# Design review: a minibinder against a pullulanase CBM41 domain-containing protein

The target was the pullulanase carbohydrate-binding module 41 domain-containing protein from Coriobacteriia, or possibly one domain of it.

Target sequence: MWAPALEPGSHASSYADATGAGTNYVYLVDAADDRGNVRELQLIFFGRESDGEGWLGIEARGGSGVRYRACEAAEAPAAARRALDR

Starting minibinder, 91 residues: MSDKEAIKILEKYLKEIDKKKAKEIDEDIMLAVELMFERLAKEVDSGKLKKILSKLKEEVKGRRNHFGEDAGENFKKAMKHARKKLIKLLN

Modelled complex:
């Protein structure tokens, strides 16, 4: 699934990590598949906020983005870009 | 098990995690760490240390289930802090 990167401050919640190393940030993101189906996923960024740049390639399991990476907008399928109005 | 015994086991284990390169840290390594925290949380006598180890177990579980691009690097940093936090409990 694919989504535009989220604005750094747009997290739905944050919490201190249990190790004391920093803060973890919870984002709710609308992501689209290669057929243009959109659903909300939870992403957690550990120790940093989203940088708000580019796009994300997301592996989803249920309502969670279980694996994600930065990608370019061109990697997102046209159907996904249209469904997300991008 | 005493706090000292548990923290000694964890110190040795987490030093090995610190020696790994960030790219070597995968979900299987995180699962092994998660299970170590879980096991020792069950075995320690101290309620305070049980609570700390249970929270560390859940932190690792969350990281294993939301595996981002820089997860290995961030995991190594977090485990280094966890090791220091645990050692402080003996002082």
């Amino acid at each position: 699934m694919w989504a535009p990167a989220l604005e750094p401050g747009s997290h739905a919640s944050s919490y201190a990590d249990a190790t004391g190393a920093g803060t973890n940030y919870v984002y709710l993101v609308d992501a689209a598949d290669d057929r243009g189906n959109v659903r909300e996923l939870q992403l957690i960024f550990f120790g940093r906020e989203s940088d708000g740049e580019g796009w994300l390639g997301i592996e989803a399991r249920g309502g969670s983005g279980v694996r994600y990476r930065a990608c370019e907008a061109a990697e997102a399928p046209a159907a996904a870009r249209r469904a997300l109005d991008r | 098990m005493s706090d000292k015994e548990a923290i000694k086991i964890l110190e040795k284990y987490l030093k090995e995690i610190d020696k790994k390169k960030a790219k070597e840290i995968d979900e299987d390594i995180m699962l092994a760490v998660e299970l170590m925290f879980e096991r020792l949380a069950k075995e320690v006598d101290s309620g305070k240390l049980k609570k700390i180890l249970s929270k560390l177990k859940e932190e690792v579980k969350g990281r294993r289930n939301h595996f981002g691009e820089d997860a290995g690097e961030n995991f190594k940093k977090a485990m280094k802090h966890a090791r220091k936090k645990l050692i402080k409990l003996l002082n």

Every structure and every effect on binding described here came from computation, not from experiment.

## 1. E59L/A78G

The predicted effect of E59L/A78G on affinity was strongly detrimental. In the starting design, which was the first template, binder Glu59 on helix 3 lay against target Asp17 and Ala18 and hydrogen-bonded to Asn24 and the Ala18 backbone. Binder Ala78 on helix 4 touched target Thr19. The candidate could not be placed reliably on the target. Leucine's side chain cannot hydrogen-bond and glycine tends to weaken helices, so either mutation could have been responsible. Neither was kept.

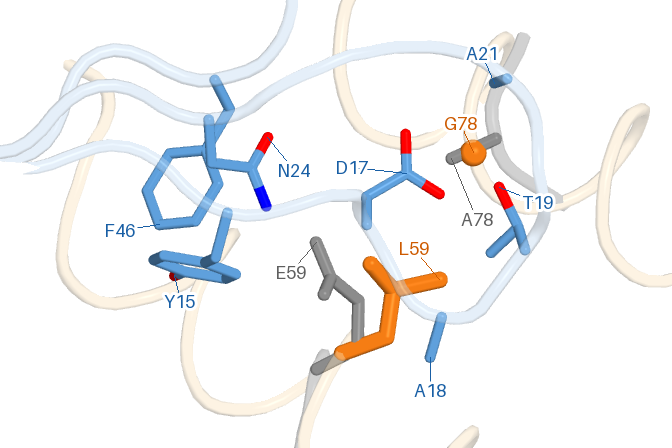
E59L/A78G laid onto the template's pose near target Asp17, Ala18, Thr19 and Asn24, with old side chains gray, new ones orange and target residues blue. Throughout, dashed lines are the polar contacts of just the one model drawn; the text counts only contacts that most of the models share.

## 2. R63K

Set against the template, the R63K candidate was predicted to bind far more weakly. Binder Arg63 on helix 3 had formed a salt bridge with target Asp17 and rested against Phe46. Lysine gave no dependable binding geometry, leaving no contacts to explain the loss, but positive charge alone was evidently not enough. Arg63 stayed.

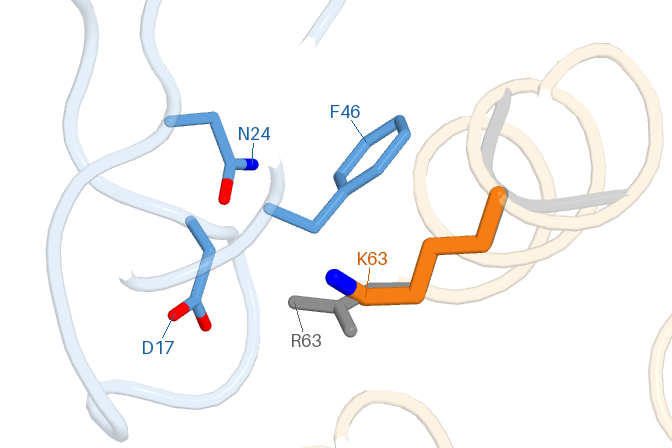
R63K superimposed on the template's pose, with target Asp17, Asn24 and Phe46.

## 3. G68V

The computed effect of G68V on binding was a reduction. Gly68, in the binder loop between helices 3 and 4, had only grazed target Tyr68. Valine packed against that tyrosine, and binder His81 gained contact with target Gly20. However, binder Phe67 lost its backbone hydrogen bonds to target Val66 and Tyr68 and its contact with Arg67. The branched side chain probably pushed the loop out of line with the target strand, and the mutation was dropped.

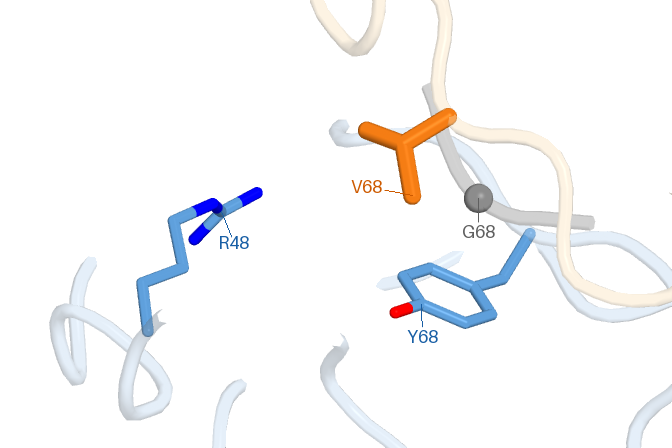
G68V beside target Arg48 and Tyr68.

## 4. F67Q

The expected effect of F67Q on affinity was strongly beneficial. Like phenylalanine, glutamine at this loop position paired its backbone with target Val66 and Tyr68 and lay along Arg67. Binder His66 gained contact with target Ser64, while binder Glu69 lost its backbone bond to target Tyr68. These small shifts did not explain so large a gain, though a flexible polar side chain may suit the charged target arginine better than a ring does. The candidate became the template.

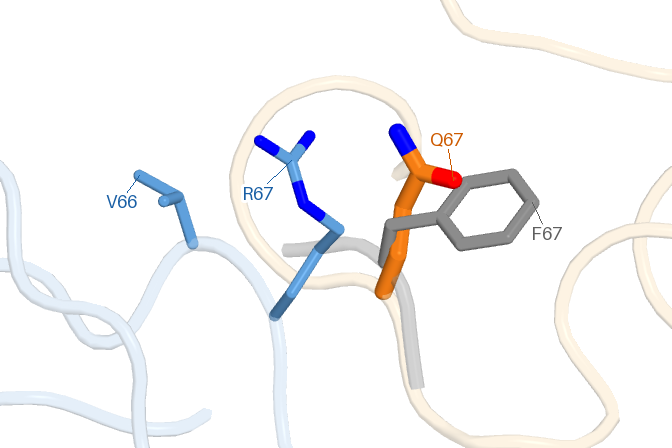
F67Q beside target Val66 and Arg67.

## 5. I29V/G68A

Compared with the F67Q template, the I29V/G68A candidate showed superior predicted binding. Binder position 29, on helix 2, had no lasting target contact before or after. Binder Ala68 nestled against target Phe45 and Tyr68, where glycine had offered little. Binder His66 and Glu69 both gained backbone hydrogen bonds to target Tyr68, although His66 lost its packing with Ser64. A methyl group filling a small space was the likelier cause, but neither mutation was tried alone. Both were carried forward.

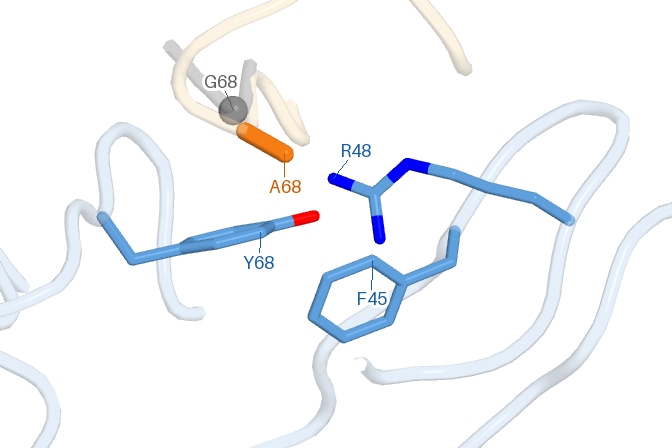
G68A with target Phe45, Arg48 and Tyr68.

## 6. E59Y

Judged against the new template, E59Y brought a large reduction in modelled binding. No trustworthy complex emerged, so the tyrosine's contacts were unknown. Binder Glu59 sat near the like charge of target Asp17, yet its hydrogen bonds to target Ala18 and Asn24 plausibly outweighed that repulsion, and a bulky ring may have been unable to reproduce them. The template kept Glu59.

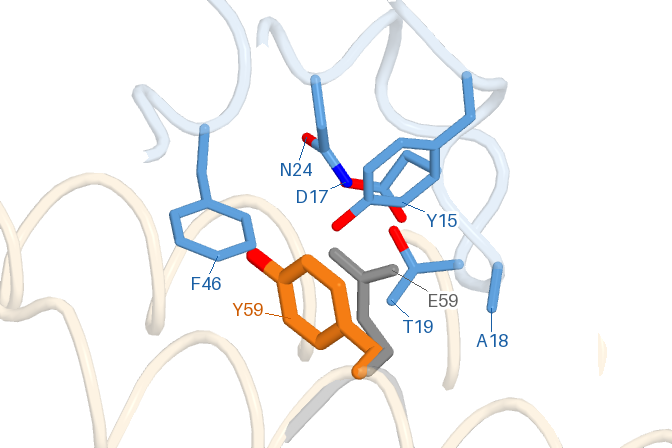
E59Y overlaid on the template's pose near target Asp17, Ala18 and Asn24.

## 7. G62A

For predicted affinity, G62A was beneficial. Binder Gly62 on helix 3 had hardly reached target Phe46, whereas alanine packed against it. Binder His66 also picked up contact with target Ser64, and binder Gln67 with target Arg67. The added methyl probably covered some of the aromatic surface and may have steadied the helix. G62A joined the template.

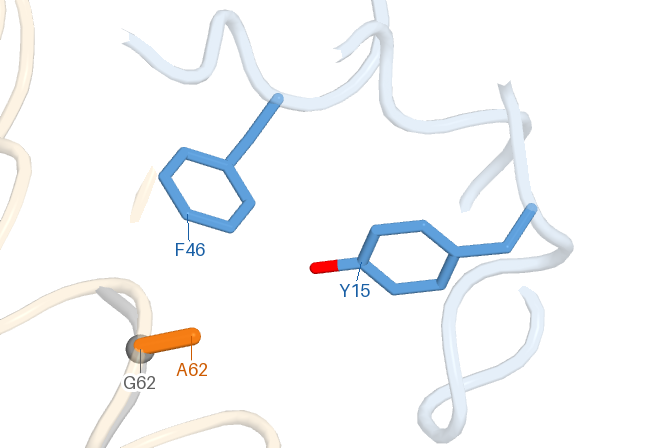
G62A beside target Tyr15 and Phe46.

## 8. Q67F/A68G

When the Q67F/A68G candidate was set against the template, its computed binding was far inferior. Both loop positions had reverted to their starting residues. Binder Phe67 kept the backbone pairing, but Gly68 lost target Phe45 and only brushed Tyr68. Binder His66 also lost its hold on target Ser64 and its backbone bond to Tyr68. This agreed with the earlier gains, without showing how the cost was divided. The template was unchanged.

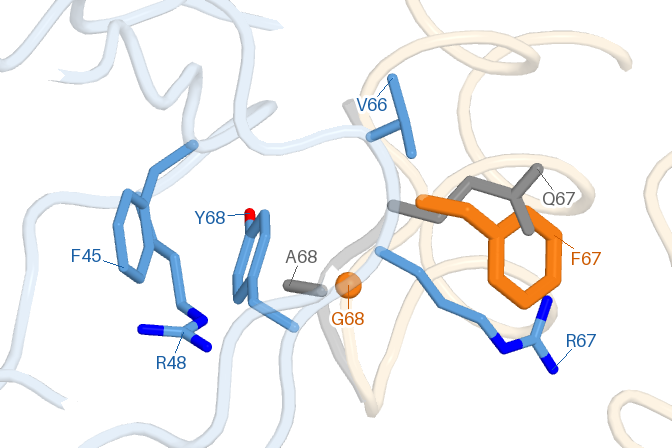
Q67F/A68G with target Phe45, Val66, Arg67 and Tyr68.

## 9. E69R

The effect of E69R on predicted binding was a large reduction. In the binder loop, Glu69 had paired its backbone with target Tyr68, lain against target Arg69 and hydrogen-bonded to the Ala70 backbone. The new arginine lost all of these and put a positive charge near target Arg69. Binder His66 also lost interactions with target Ser64 and Tyr68, suggesting that repulsion had unsettled the loop. The mutation was discarded.

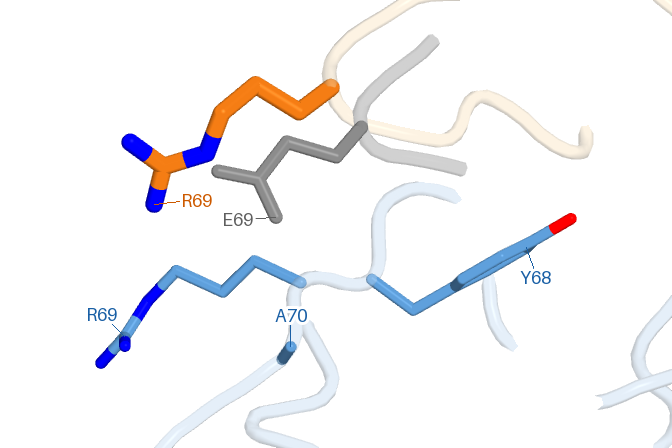
E69R beside target Tyr68, Arg69 and Ala70.

## 10. D70E

Essentially no effect on affinity was expected from D70E. Aspartate and glutamate at this binder loop position both formed a salt bridge with target Arg48, so the pairing apparently tolerated the extra methylene. The template retained Asp70.

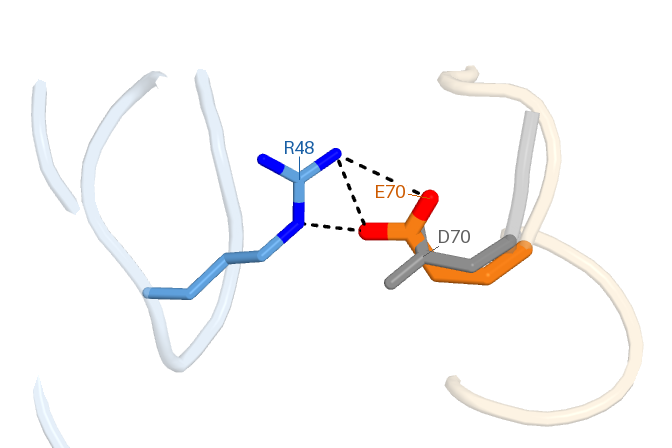
D70E beside target Arg48.

## 11. N65Y

Relative to the template, the N65Y candidate was far inferior in modelled binding. Binder Asn65, at the end of helix 3, had only skimmed target Arg61, Ser64, Gly65 and Val66, and tyrosine made no firmer contact. Next to it, binder His66 gained a hydrogen bond to the target Gly65 backbone but lost those to Gln42 and Ser64, along with its contact with Leu43. The large ring seemed to act indirectly, by displacing the histidine. Asn65 stayed.

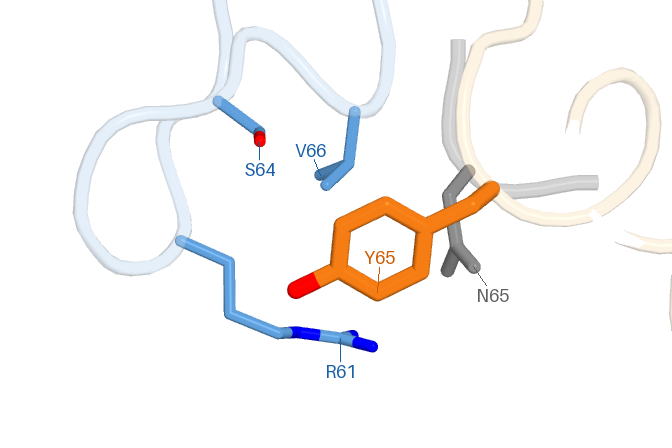
N65Y near target Arg61, Ser64 and Val66.

## 12. E69K

Judged against the template, E69K greatly reduced computed binding. Lysine preserved the backbone bond to target Tyr68 but not glutamate's contacts with target Arg69 and Ala70. Binder His66 lost its hydrogen bond to target Ser64 and its packing with Tyr68, and binder Gln67 came away from target Arg67. As with arginine, a positive charge appeared ill-suited to this basic stretch of the target. E69K was not adopted.

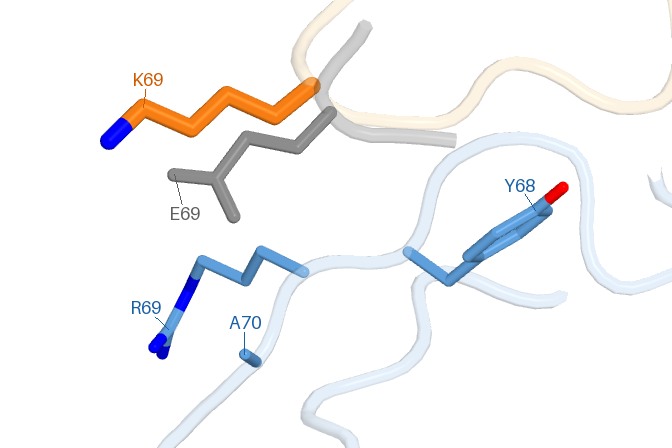
E69K with target Tyr68, Arg69 and Ala70.

## 13. E59K/E69D

The predicted effect of E59K/E69D on affinity was severely detrimental. The mutations replaced the binder glutamates that hydrogen-bonded to target Ala18 and Asn24 at one site and to Ala70 at the other, and the candidate had no well-defined placement. Both earlier candidates lacking Glu59 had behaved likewise, which cast suspicion on E59K, though this pair alone could not settle it. Both mutations were dropped.

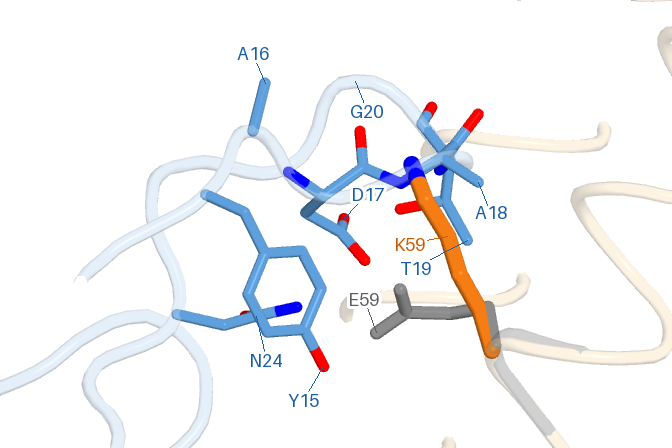
E59K laid onto the template's pose near target Asp17, Ala18 and Asn24.

## 14. Q67Y/A68G

Set beside the template, the Q67Y/A68G candidate had far weaker predicted binding. Binder Tyr67 maintained glutamine's contacts with the target strand, but Gly68 gave up target Phe45 and most contact with Tyr68. Binder His66 again lost target Ser64 and its backbone bond to Tyr68. The pattern matched Q67F/A68G, so adding a hydroxyl to the ring did not rescue that combination. The template stood.

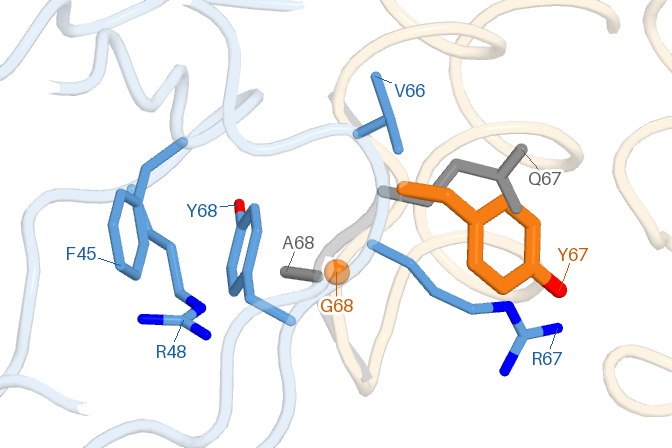
Q67Y/A68G with target Phe45, Val66, Arg67 and Tyr68.

## 15. R63H

The modelled effect of R63H on binding was roughly neutral. Histidine stayed against target Phe46 but lacked the salt bridge to Asp17, and binder Asn74 lost its hydrogen bond to the Phe46 backbone. The salt bridge thus seemed dispensable. Given the lysine result, a flat group facing target Phe46, which arginine and histidine both offer, may have mattered more than charge. Arg63 was retained.

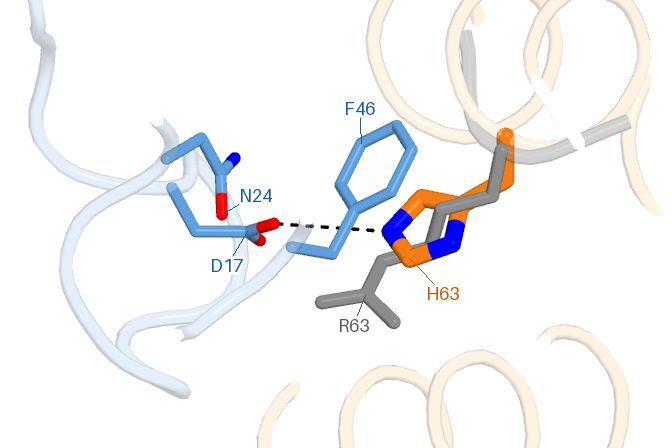
R63H near target Asp17, Asn24 and Phe46.

## 16. E69D

No appreciable change in affinity was predicted for E69D. Aspartate reproduced glutamate's contacts with target Tyr68, Arg69 and Ala70, and only the packing of binder His66 with target Ser64 was lost. Either acid appeared to serve, which pointed further to E59K as the main liability in candidate 13. The template kept Glu69.

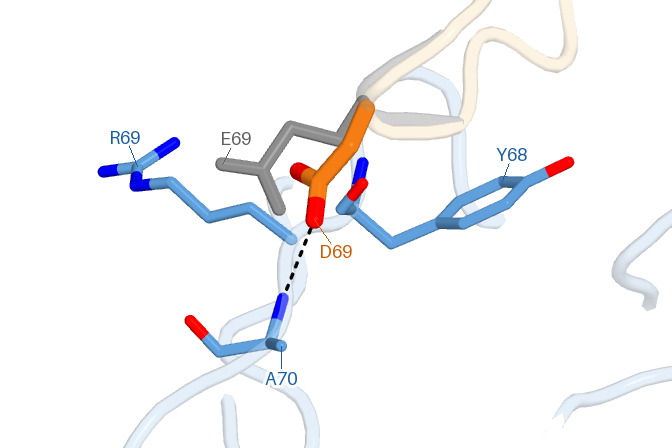
E69D beside target Tyr68, Arg69 and Ala70.

## 17. Q67H/H81V

Against the template, the computed binding of the Q67H/H81V candidate was far inferior. Binder His67 made the same contacts as glutamine, while Val81 on helix 4 kept target Ala21 but no longer reached Thr19. Binder His66 lost its hydrogen bond to target Gln42, its contact with Leu43 and its backbone bond to Tyr68. The ring at position 67, the shorter side chain at 81, or both could have been responsible. Neither was carried forward.

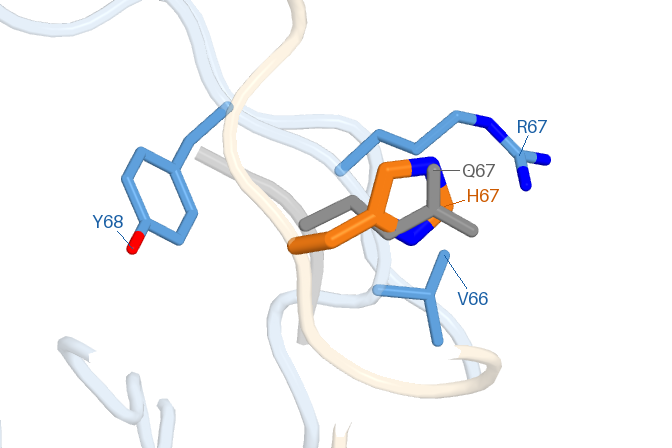
Q67H beside target Val66, Arg67 and Tyr68.

## The resulting design

Candidate 7 was the best overall, carrying I29V/G62A/F67Q/G68A relative to the start. Its interface was modelled with confidence, and its predicted binding was far better than the starting design's.

Final sequence: MSDKEAIKILEKYLKEIDKKKAKEIDEDVMLAVELMFERLAKEVDSGKLKKILSKLKEEVKARRNHQAEDAGENFKKAMKHARKKLIKLLN

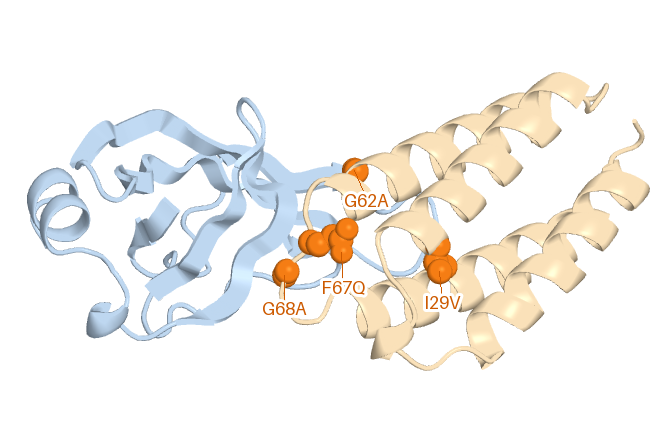
The whole final complex, with the target pale blue, the binder pale orange and the side chains of I29V/G62A/F67Q/G68A as orange spheres.

## What this target wants from a binder

The predictions favored a binder loop that paired its backbone with the target strand at Val66 and Tyr68. The preferred loop had glutamine at 67, alanine at 68, and either acidic residue at 69 and 70, facing target Arg69 and Arg48 respectively. Binder His66 was never mutated, but it lost hydrogen bonds in several much poorer candidates, so its seat among target Gln42, Ser64 and Tyr68 looked worth protecting.

On binder helix 3, they favored Glu59 for its hydrogen bonds to target Ala18 and Asn24, with Ala62 and either arginine or histidine at 63 covering target Phe46. Binder Leu56, His81, Ala82 and Lys85 met the target loop around Thr19, and binder Glu27 formed salt bridges with target Arg61 and Arg67, though none of these was tested alone.

The predictions disfavored a positive charge at binder position 69, lysine at 63, tyrosine at 65, valine at 68 and every replacement tried for Glu59. Aromatic residues at 67 also fared poorly, although only phenylalanine was compared with glutamine in isolation. Overall, they favored small additions beside the target's aromatic residues that left the binder loop's hydrogen bonds intact.